# Side chains at the strand edge of a dCMP deaminase family protein

The starting design was a 90-residue minibinder that laid its first strand alongside a strand near the C-terminus of its target, a dCMP deaminase family protein. All structures here were modeled, so every effect on binding should be read as a prediction.

Target sequence: MRLSSDEYFIELTKIVAKRSPCLSRQVGCVLVDKNNIVLSTGYNGPPRGQEHCLKCIRKNTNNIHLCRAIHAEQNALLFCPDINKINKAYVTYSPCNTCTKLLLNTSCKEIIYIEDYRENEFIFNQYNLNSIIVRKYDK

Starting binder: GKSPEEIFEERLERALELLKEGKSKEVTIIFPMEDKGKPVGLQLTLKAKNKKELEEIPDQLKEFVEKVRKDYSDELADQVEKIIKKVLSR

In silico complex, binder last:
Amino acid sequence: MRLSSDEYFIELTKIVAKRSPCLSRQVGCVLVDKNNIVLSTGYNGPPRGQEHCLKCIRKNTNNIHLCRAIHAEQNALLFCPDINKINKAYVTYSPCNTCTKLLLNTSCKEIIYIEDYRENEFIFNQYNLNSIIVRKYDK
Amino acid sequence: GKSPEEIFEERLERALELLKEGKSKEVTIIFPMEDKGKPVGLQLTLKAKNKKELEEIPDQLKEFVEKVRKDYSDELADQVEKIIKKVLSR
């Protein structure tokens, strides 16, 4: 049976997440253009050149600010050859405010996520002239 | 290009389509408007777990309009409400 575009990219995003070396939460991101061509992928992990974690400092200290991991969305954007061609972003977990703001600053029209991670809350006084839909995938 | 109002109109139609088709049970629209000559960013979240809950969408939109009125202005809330009513009439 042929997968829908959403089904296909959601499964691809899950596979990307499996490459994450993170001990607590493996996140994947897939960026596609308006023709449903993959522009970039990314998974969360420490900055390039650093060792993978041996213990999760976030879990051991309950302080996310001590975690040095780069988000999947950020890595996907960093290695995206043309951020002005992005149409949809598929992410295994709901994006944080920073990642959402980064995607707002591209051509991205929709962010589709699989699992809730934490509340997405935006301040109504944002001055960004772009618009985006953030939605949870539901088969 | 498209005005902020046209962008919101298109995104609201898309969000309602996603909810009605069951592709998503929760859809958030982040969009710009203008209030007192300044651009502002607004966020609207719509939820419908099933087809019966789609009947609650108009109430959720009404609550959003009143939040905009409280947080910004009567003028901005009226502009948002006009677009909402236009989309719902289709």

Binder residues Glu26, Thr28 and Ile30 formed backbone hydrogen bonds with target Lys136, Val134 and Ile132, respectively. The binder's first helix rested against target Ile133 and Arg135, the loop after it reached Asp138, and the second strand met the target loop around Phe122. Each mutant was built from and compared with the current lead, initially this design.

## The binder's two strands

For the mutant carrying methionine in place of Val40 and glutamate in place of Gln43, predicted association was disfavored relative to the starting design. Gln43 had hydrogen-bonded to the backbone of target Asn120 and Phe122, whereas glutamate only lay against Phe122. Its carboxylate cannot donate a hydrogen bond, which may explain the loss, although position 40 also gave up a faint contact with target Gln126.

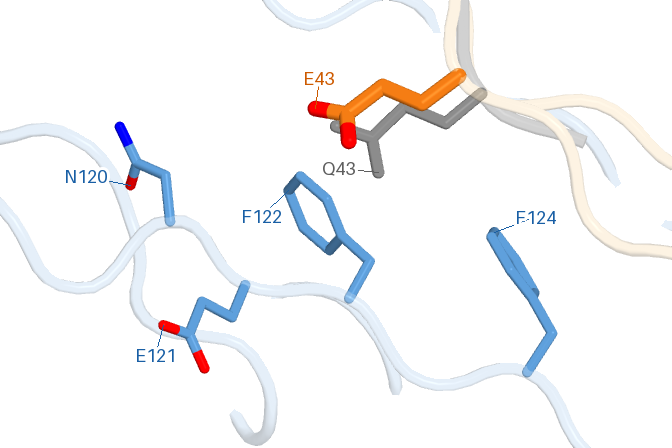
Glutamate in place of Gln43 near target Asn120 and Phe122, with the old side chain gray, the new one orange and target residues blue. Dashes in these pictures mark polar contacts in a single prediction; the text counts only contacts that most of the models share.

Asparagine in place of Thr28, with glutamate in place of Leu42, appeared in the model to impair binding severely. No reliable complex emerged, so new contacts could not be read. Thr28 had paired with target Val134, while Leu42 had no lasting target contact. Asparagine suits strands less well than threonine, and a charge at 42 might have disturbed the binder's fold.

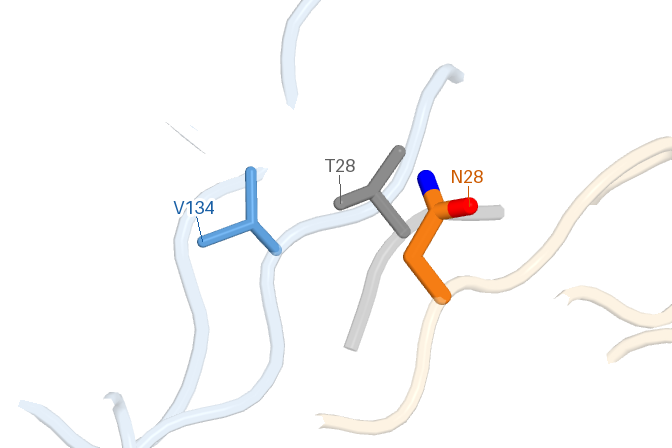
Asparagine in place of Thr28, beside target Val134.

With glutamine in place of Ala15 and tyrosine in place of Ile30, predicted binding was greatly reduced. Again the placement was uncertain. Ile30 had nestled among target Leu104, Phe122 and Ile132, and Ala15 had grazed Ile133. Either larger side chain could have crowded the interface.

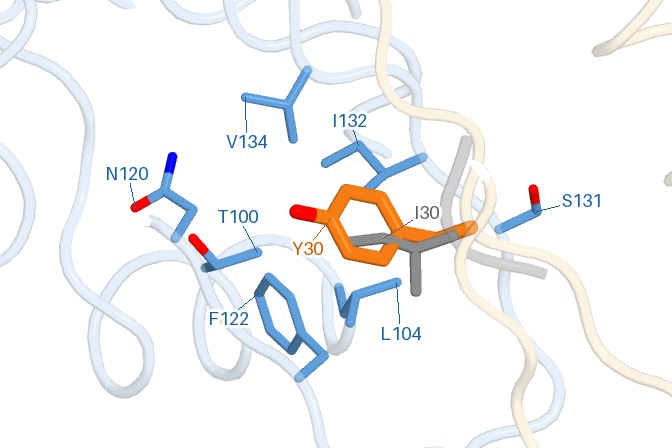
Tyrosine in place of Ile30, laid onto the earlier design's pose near target Leu104, Phe122 and Ile132.

## The first strand and the loop before it

Serine in place of Lys25 and isoleucine in place of Thr28 rendered the modeled binder stickier toward the target. Ser25 exchanged a salt bridge with target Asp138 for hydrogen bonds through both side chain and backbone. Ile28 kept the strand pairing and added side-chain contact with target Val134 and Asn120. Isoleucine retains threonine's strand-friendly branching while offering more nonpolar surface, but either substitution could have helped. This mutant became the current lead.

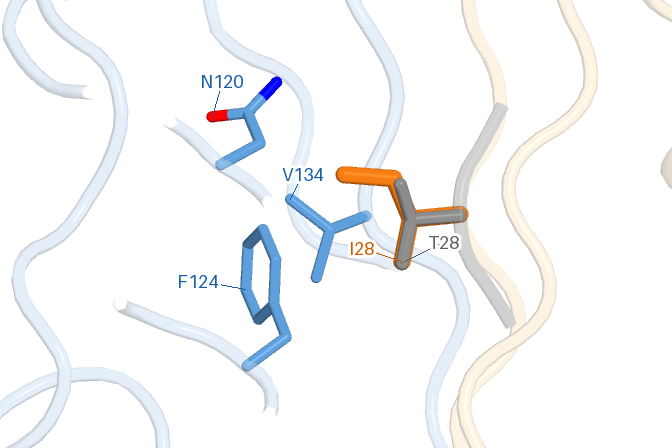
Isoleucine in place of Thr28, near target Asn120 and Val134.

With valine in place of Glu26 and leucine in place of Ile30, association was predicted to be favored over the current lead. Valine kept the backbone pairing with target Lys136. It lost a hydrogen bond to Asn120, but also removed a negative charge near Asp116, plausibly relieving repulsion. Leu30 touched target Phe122 as well as Phe124 and Ile132. Both substitutions were carried forward.

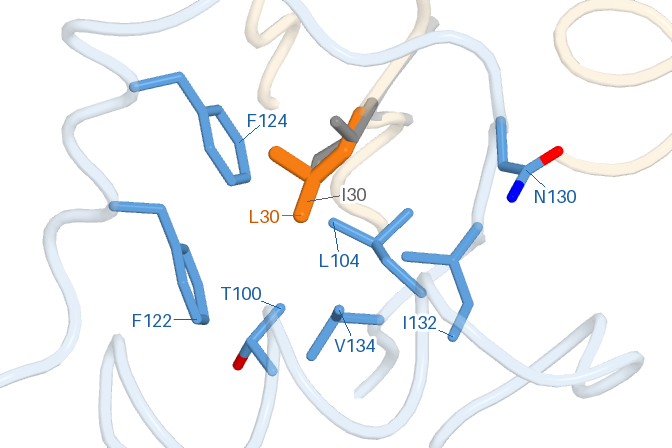
Leucine in place of Ile30, among target Phe122, Phe124 and Ile132.

Leucine in place of Ile28, with serine in place of Phe31, appeared to have little effect on predicted binding. Leucine met target Phe122 and Val134 just as isoleucine had. Ser31 and binder Arg11 each gained a hydrogen bond to target Ser131, but such bonds often merely replace bonds to water. The current lead stayed.

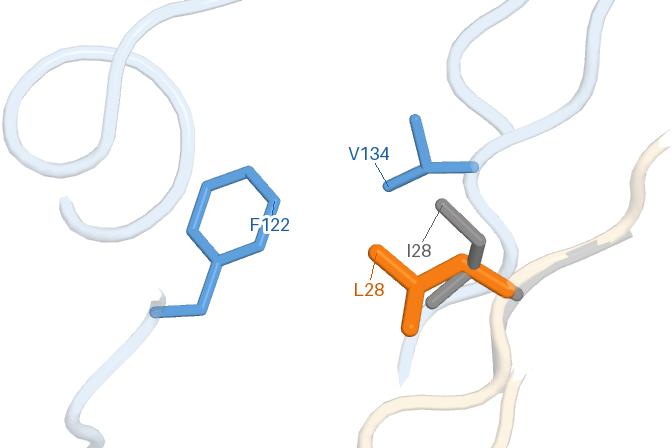
Leucine in place of Ile28, beside target Phe122 and Val134.

With histidine in place of Lys23 and tryptophan in place of Leu30, computed binding fell sharply. The model found no dependable arrangement. Lys23 had bonded to target Asp138 through its backbone, which histidine could also do, so suspicion fell more on fitting a bulky indole against target Phe122, Phe124 and Ile132.

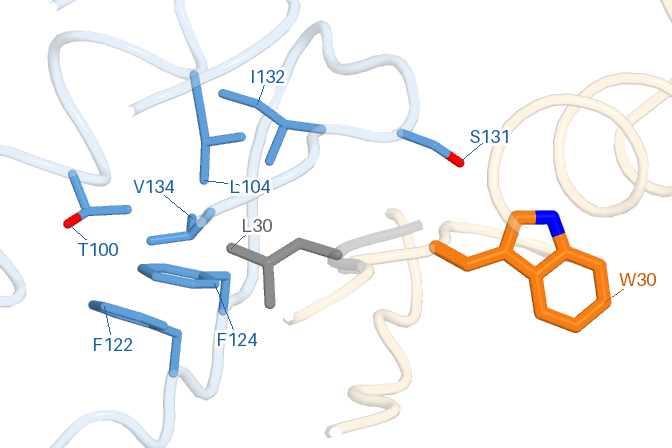
Tryptophan in place of Leu30, near target Phe122, Phe124 and Ile132.

Valine in place of Ile7 and alanine in place of Leu30 made the binder far less sticky in the prediction. Position 7 only brushed target Ser131 in either form. Ala30 still paired with the backbone of target Ile132 and touched Phe124, but lost the packing against Phe122 and Ile132 and the bond to Ser131. A methyl group probably left this hydrophobic patch underfilled.

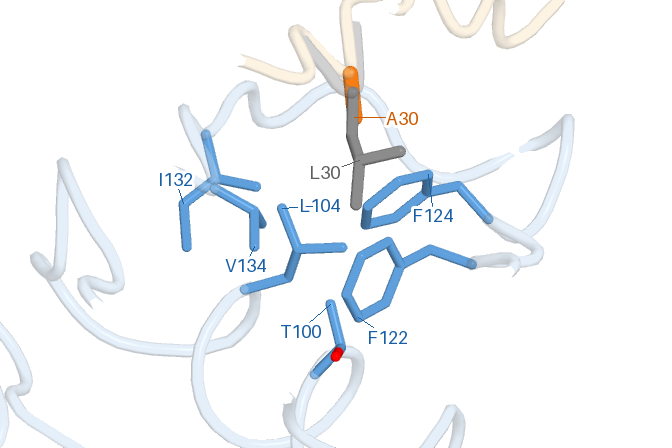
Alanine in place of Leu30, near target Phe122, Phe124 and Ile132.

## The first helix and both faces of the strand

For the mutant with phenylalanine in place of Leu18 and leucine in place of Val27, modeled association was strongly disfavored. Both positions still leaned on target Arg135, and Phe18 also reached Glu110, while binder Leu30 lost its backbone bond to Ser131. The contacts did not explain so large a drop, though two bigger side chains at one spot may have strained the fit.

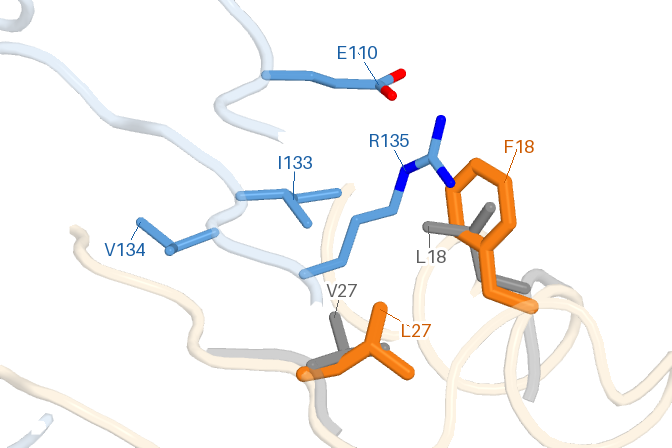
Phenylalanine in place of Leu18 and leucine in place of Val27, near target Glu110 and Arg135.

Lysine in place of Leu30, with threonine in place of Pro32, was predicted to impair binding heavily. Lysine left target Phe122 and Phe124 for Thr100 and Val134, keeping Ile132 but bringing a charge into largely nonpolar surroundings. Proline had rested along target Asn128 through Ser131, whereas threonine only skimmed Leu129. Binder Val27, Ile28 and Gln43 lost contacts too, suggesting a wider loosening that either substitution could have caused.

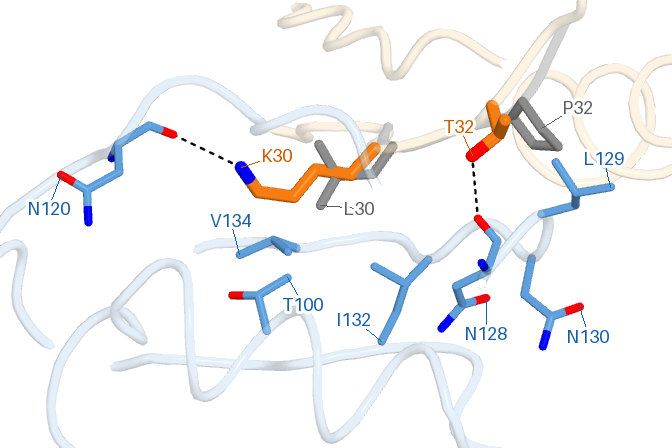
Lysine in place of Leu30 and threonine in place of Pro32, near target Thr100, Leu129 and Ile132.

With leucine in place of Ser24 and methionine in place of Leu30, binding was expected to be much weaker. No credible docked structure resulted. Ser24 had hydrogen-bonded to target Arg135 and the backbone of Lys136, which a leucine side chain cannot do. Methionine is hydrophobic but longer and more flexible than leucine, and its share of the loss remained unknown.

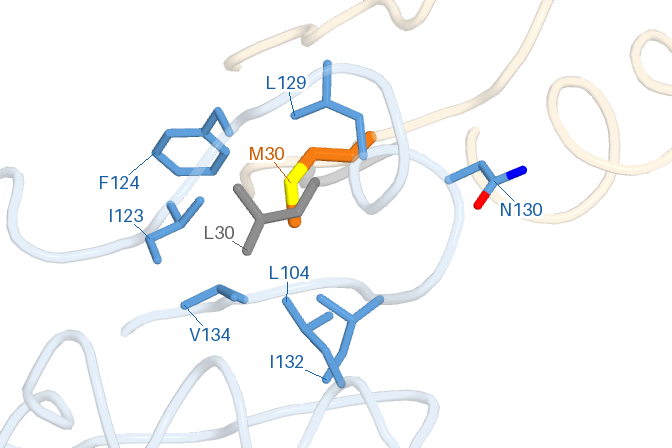
Methionine in place of Leu30, near target Leu104, Phe124 and Ile132.

Tyrosine in place of Arg14, on its own, rendered the modeled binder stickier. Arginine had formed a salt bridge with target Glu110, but sat close to the positive Lys88 and Arg135. Tyrosine hydrogen-bonded to Glu110 and lay against both it and Ile133, likely keeping a polar link without the repulsion. Binder Val27 also gained contact with Ile133, and Lys23 a backbone bond to target Lys139. This became the current lead.

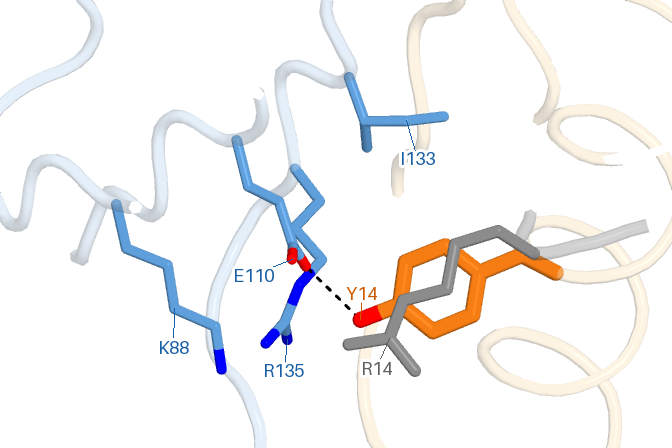
Tyrosine in place of Arg14, among target Lys88, Glu110, Ile133 and Arg135.

For the binder carrying serine in place of Tyr14 and leucine in place of Ile28, predicted association was far less favorable. Ser14 lost target Glu110 and scarcely reached Ile133, and the gains at binder Lys23 and Val27 disappeared. Leu28 preserved its contacts with target Val134 and had been tolerated earlier, so serine was the likelier cause. Removing the charge at 14 apparently was not enough without the reach to cover this surface.

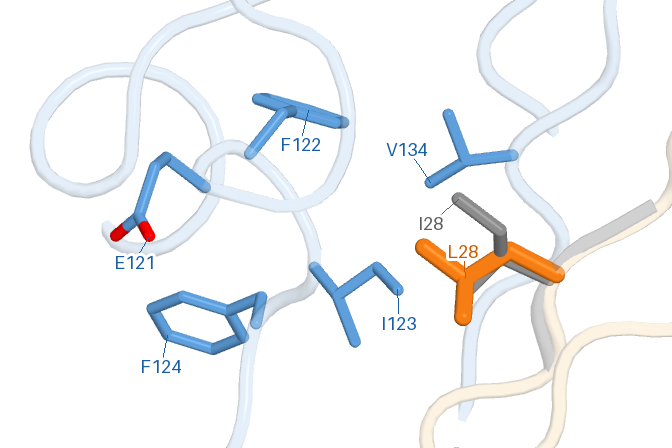
Leucine in place of Ile28, near target Phe122 and Val134.

## Along the paired strand and its flanks

Valine in place of Ile28 appeared to leave predicted binding unchanged. It kept both pairing and packing with target Val134 and also touched Phe122, suggesting that a smaller branched side chain sufficed. The current lead retained isoleucine.

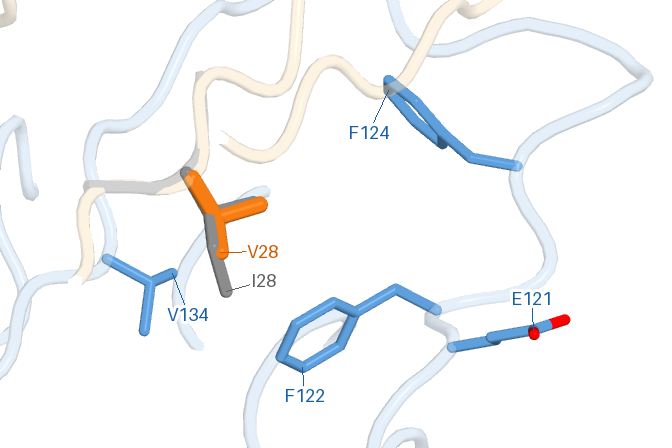
Valine in place of Ile28, beside target Phe122 and Val134.

With lysine in place of Ser25 and aspartate in place of Val26, modeled binding was reduced. Lysine restored the salt bridge to target Asp138 at the expense of serine's hydrogen bonds. Aspartate gave up valine's packing on target Lys136 and returned a negative charge to the vicinity of Asp116. Binder Lys23 and Ser24 also lost bonds to target Lys139 and Arg135, so the whole loop may have sat less well.

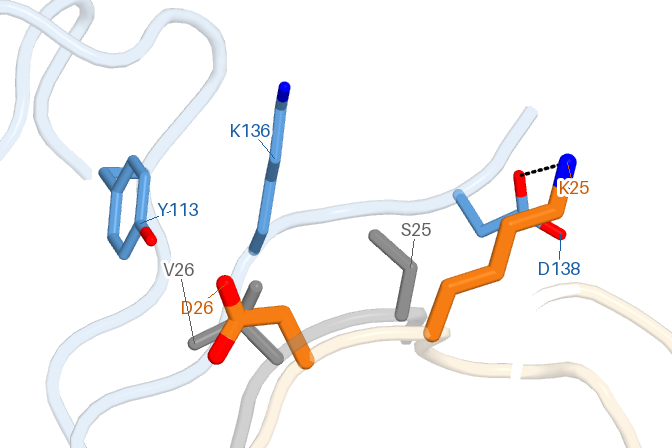
Lysine in place of Ser25 and aspartate in place of Val26, near target Tyr113, Lys136 and Asp138.

Isoleucine in place of Leu30 left the binder no more or less sticky in the model, and leucine stayed. Both touched target Phe124 and Ile132 and made the same backbone bonds. This suggested that the earlier joint gain at positions 26 and 30 owed more to valine.

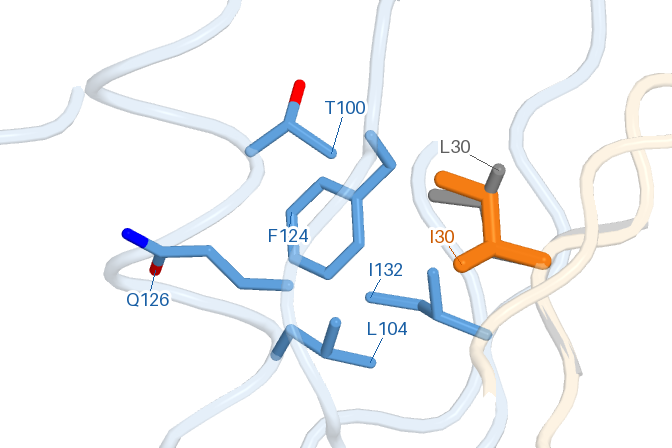
Isoleucine in place of Leu30, near target Leu104, Phe124 and Ile132.

For the mutant with arginine in place of Lys20, predicted association was on par with the current lead, which was kept. Neither side chain at this helix position made persistent contact with the target, and the charge was conserved.

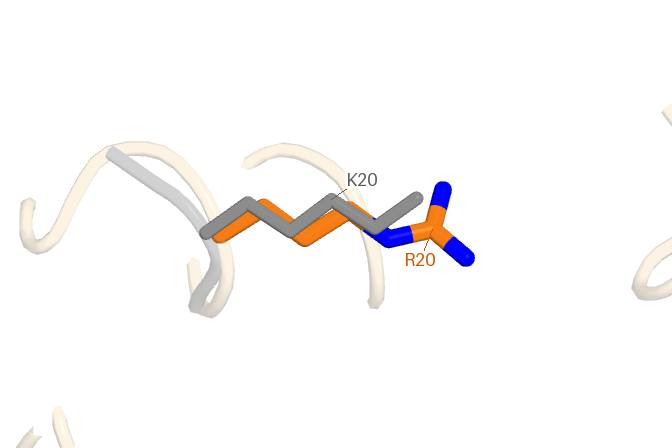
Arginine in place of Lys20, with no target residue close enough to be drawn.

## What this target wants

The best design overall carried Tyr14, Ser25, Val26, Ile28 and Leu30. It was predicted to bind far better than the starting design, with a confidently modeled interface.

Final binder: GKSPEEIFEERLEYALELLKEGKSSVVIILFPMEDKGKPVGLQLTLKAKNKKELEEIPDQLKEFVEKVRKDYSDELADQVEKIIKKVLSR

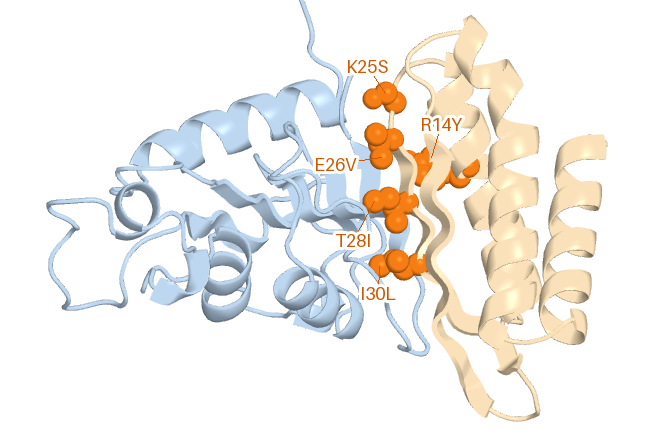
The final complex, with the target pale blue, the binder pale orange and side chains that differ from the start as orange spheres.

The predictions favored a strand paired with target Ile132, Val134 and Lys136 and lined with branched, nonpolar side chains. Binder position 30 suited leucine or isoleucine, position 28 accepted isoleucine, valine or leucine, and position 26 did best with valine. In the helix, tyrosine at 14 offered an uncharged ring that covered target Ile133 and bonded to Glu110. The favored loop used serines at 24 and 25 to hydrogen-bond with target Arg135 and Asp138.

The predictions argued against acidic residues at binder position 26, a tiny or positive residue at 14, and aromatic, charged or very small residues at 30. They also favored leaving Leu18, Val27, Pro32 and Gln43 alone. Most of these cautions came from paired substitutions, so they were less certain than the preference for tyrosine over arginine at 14.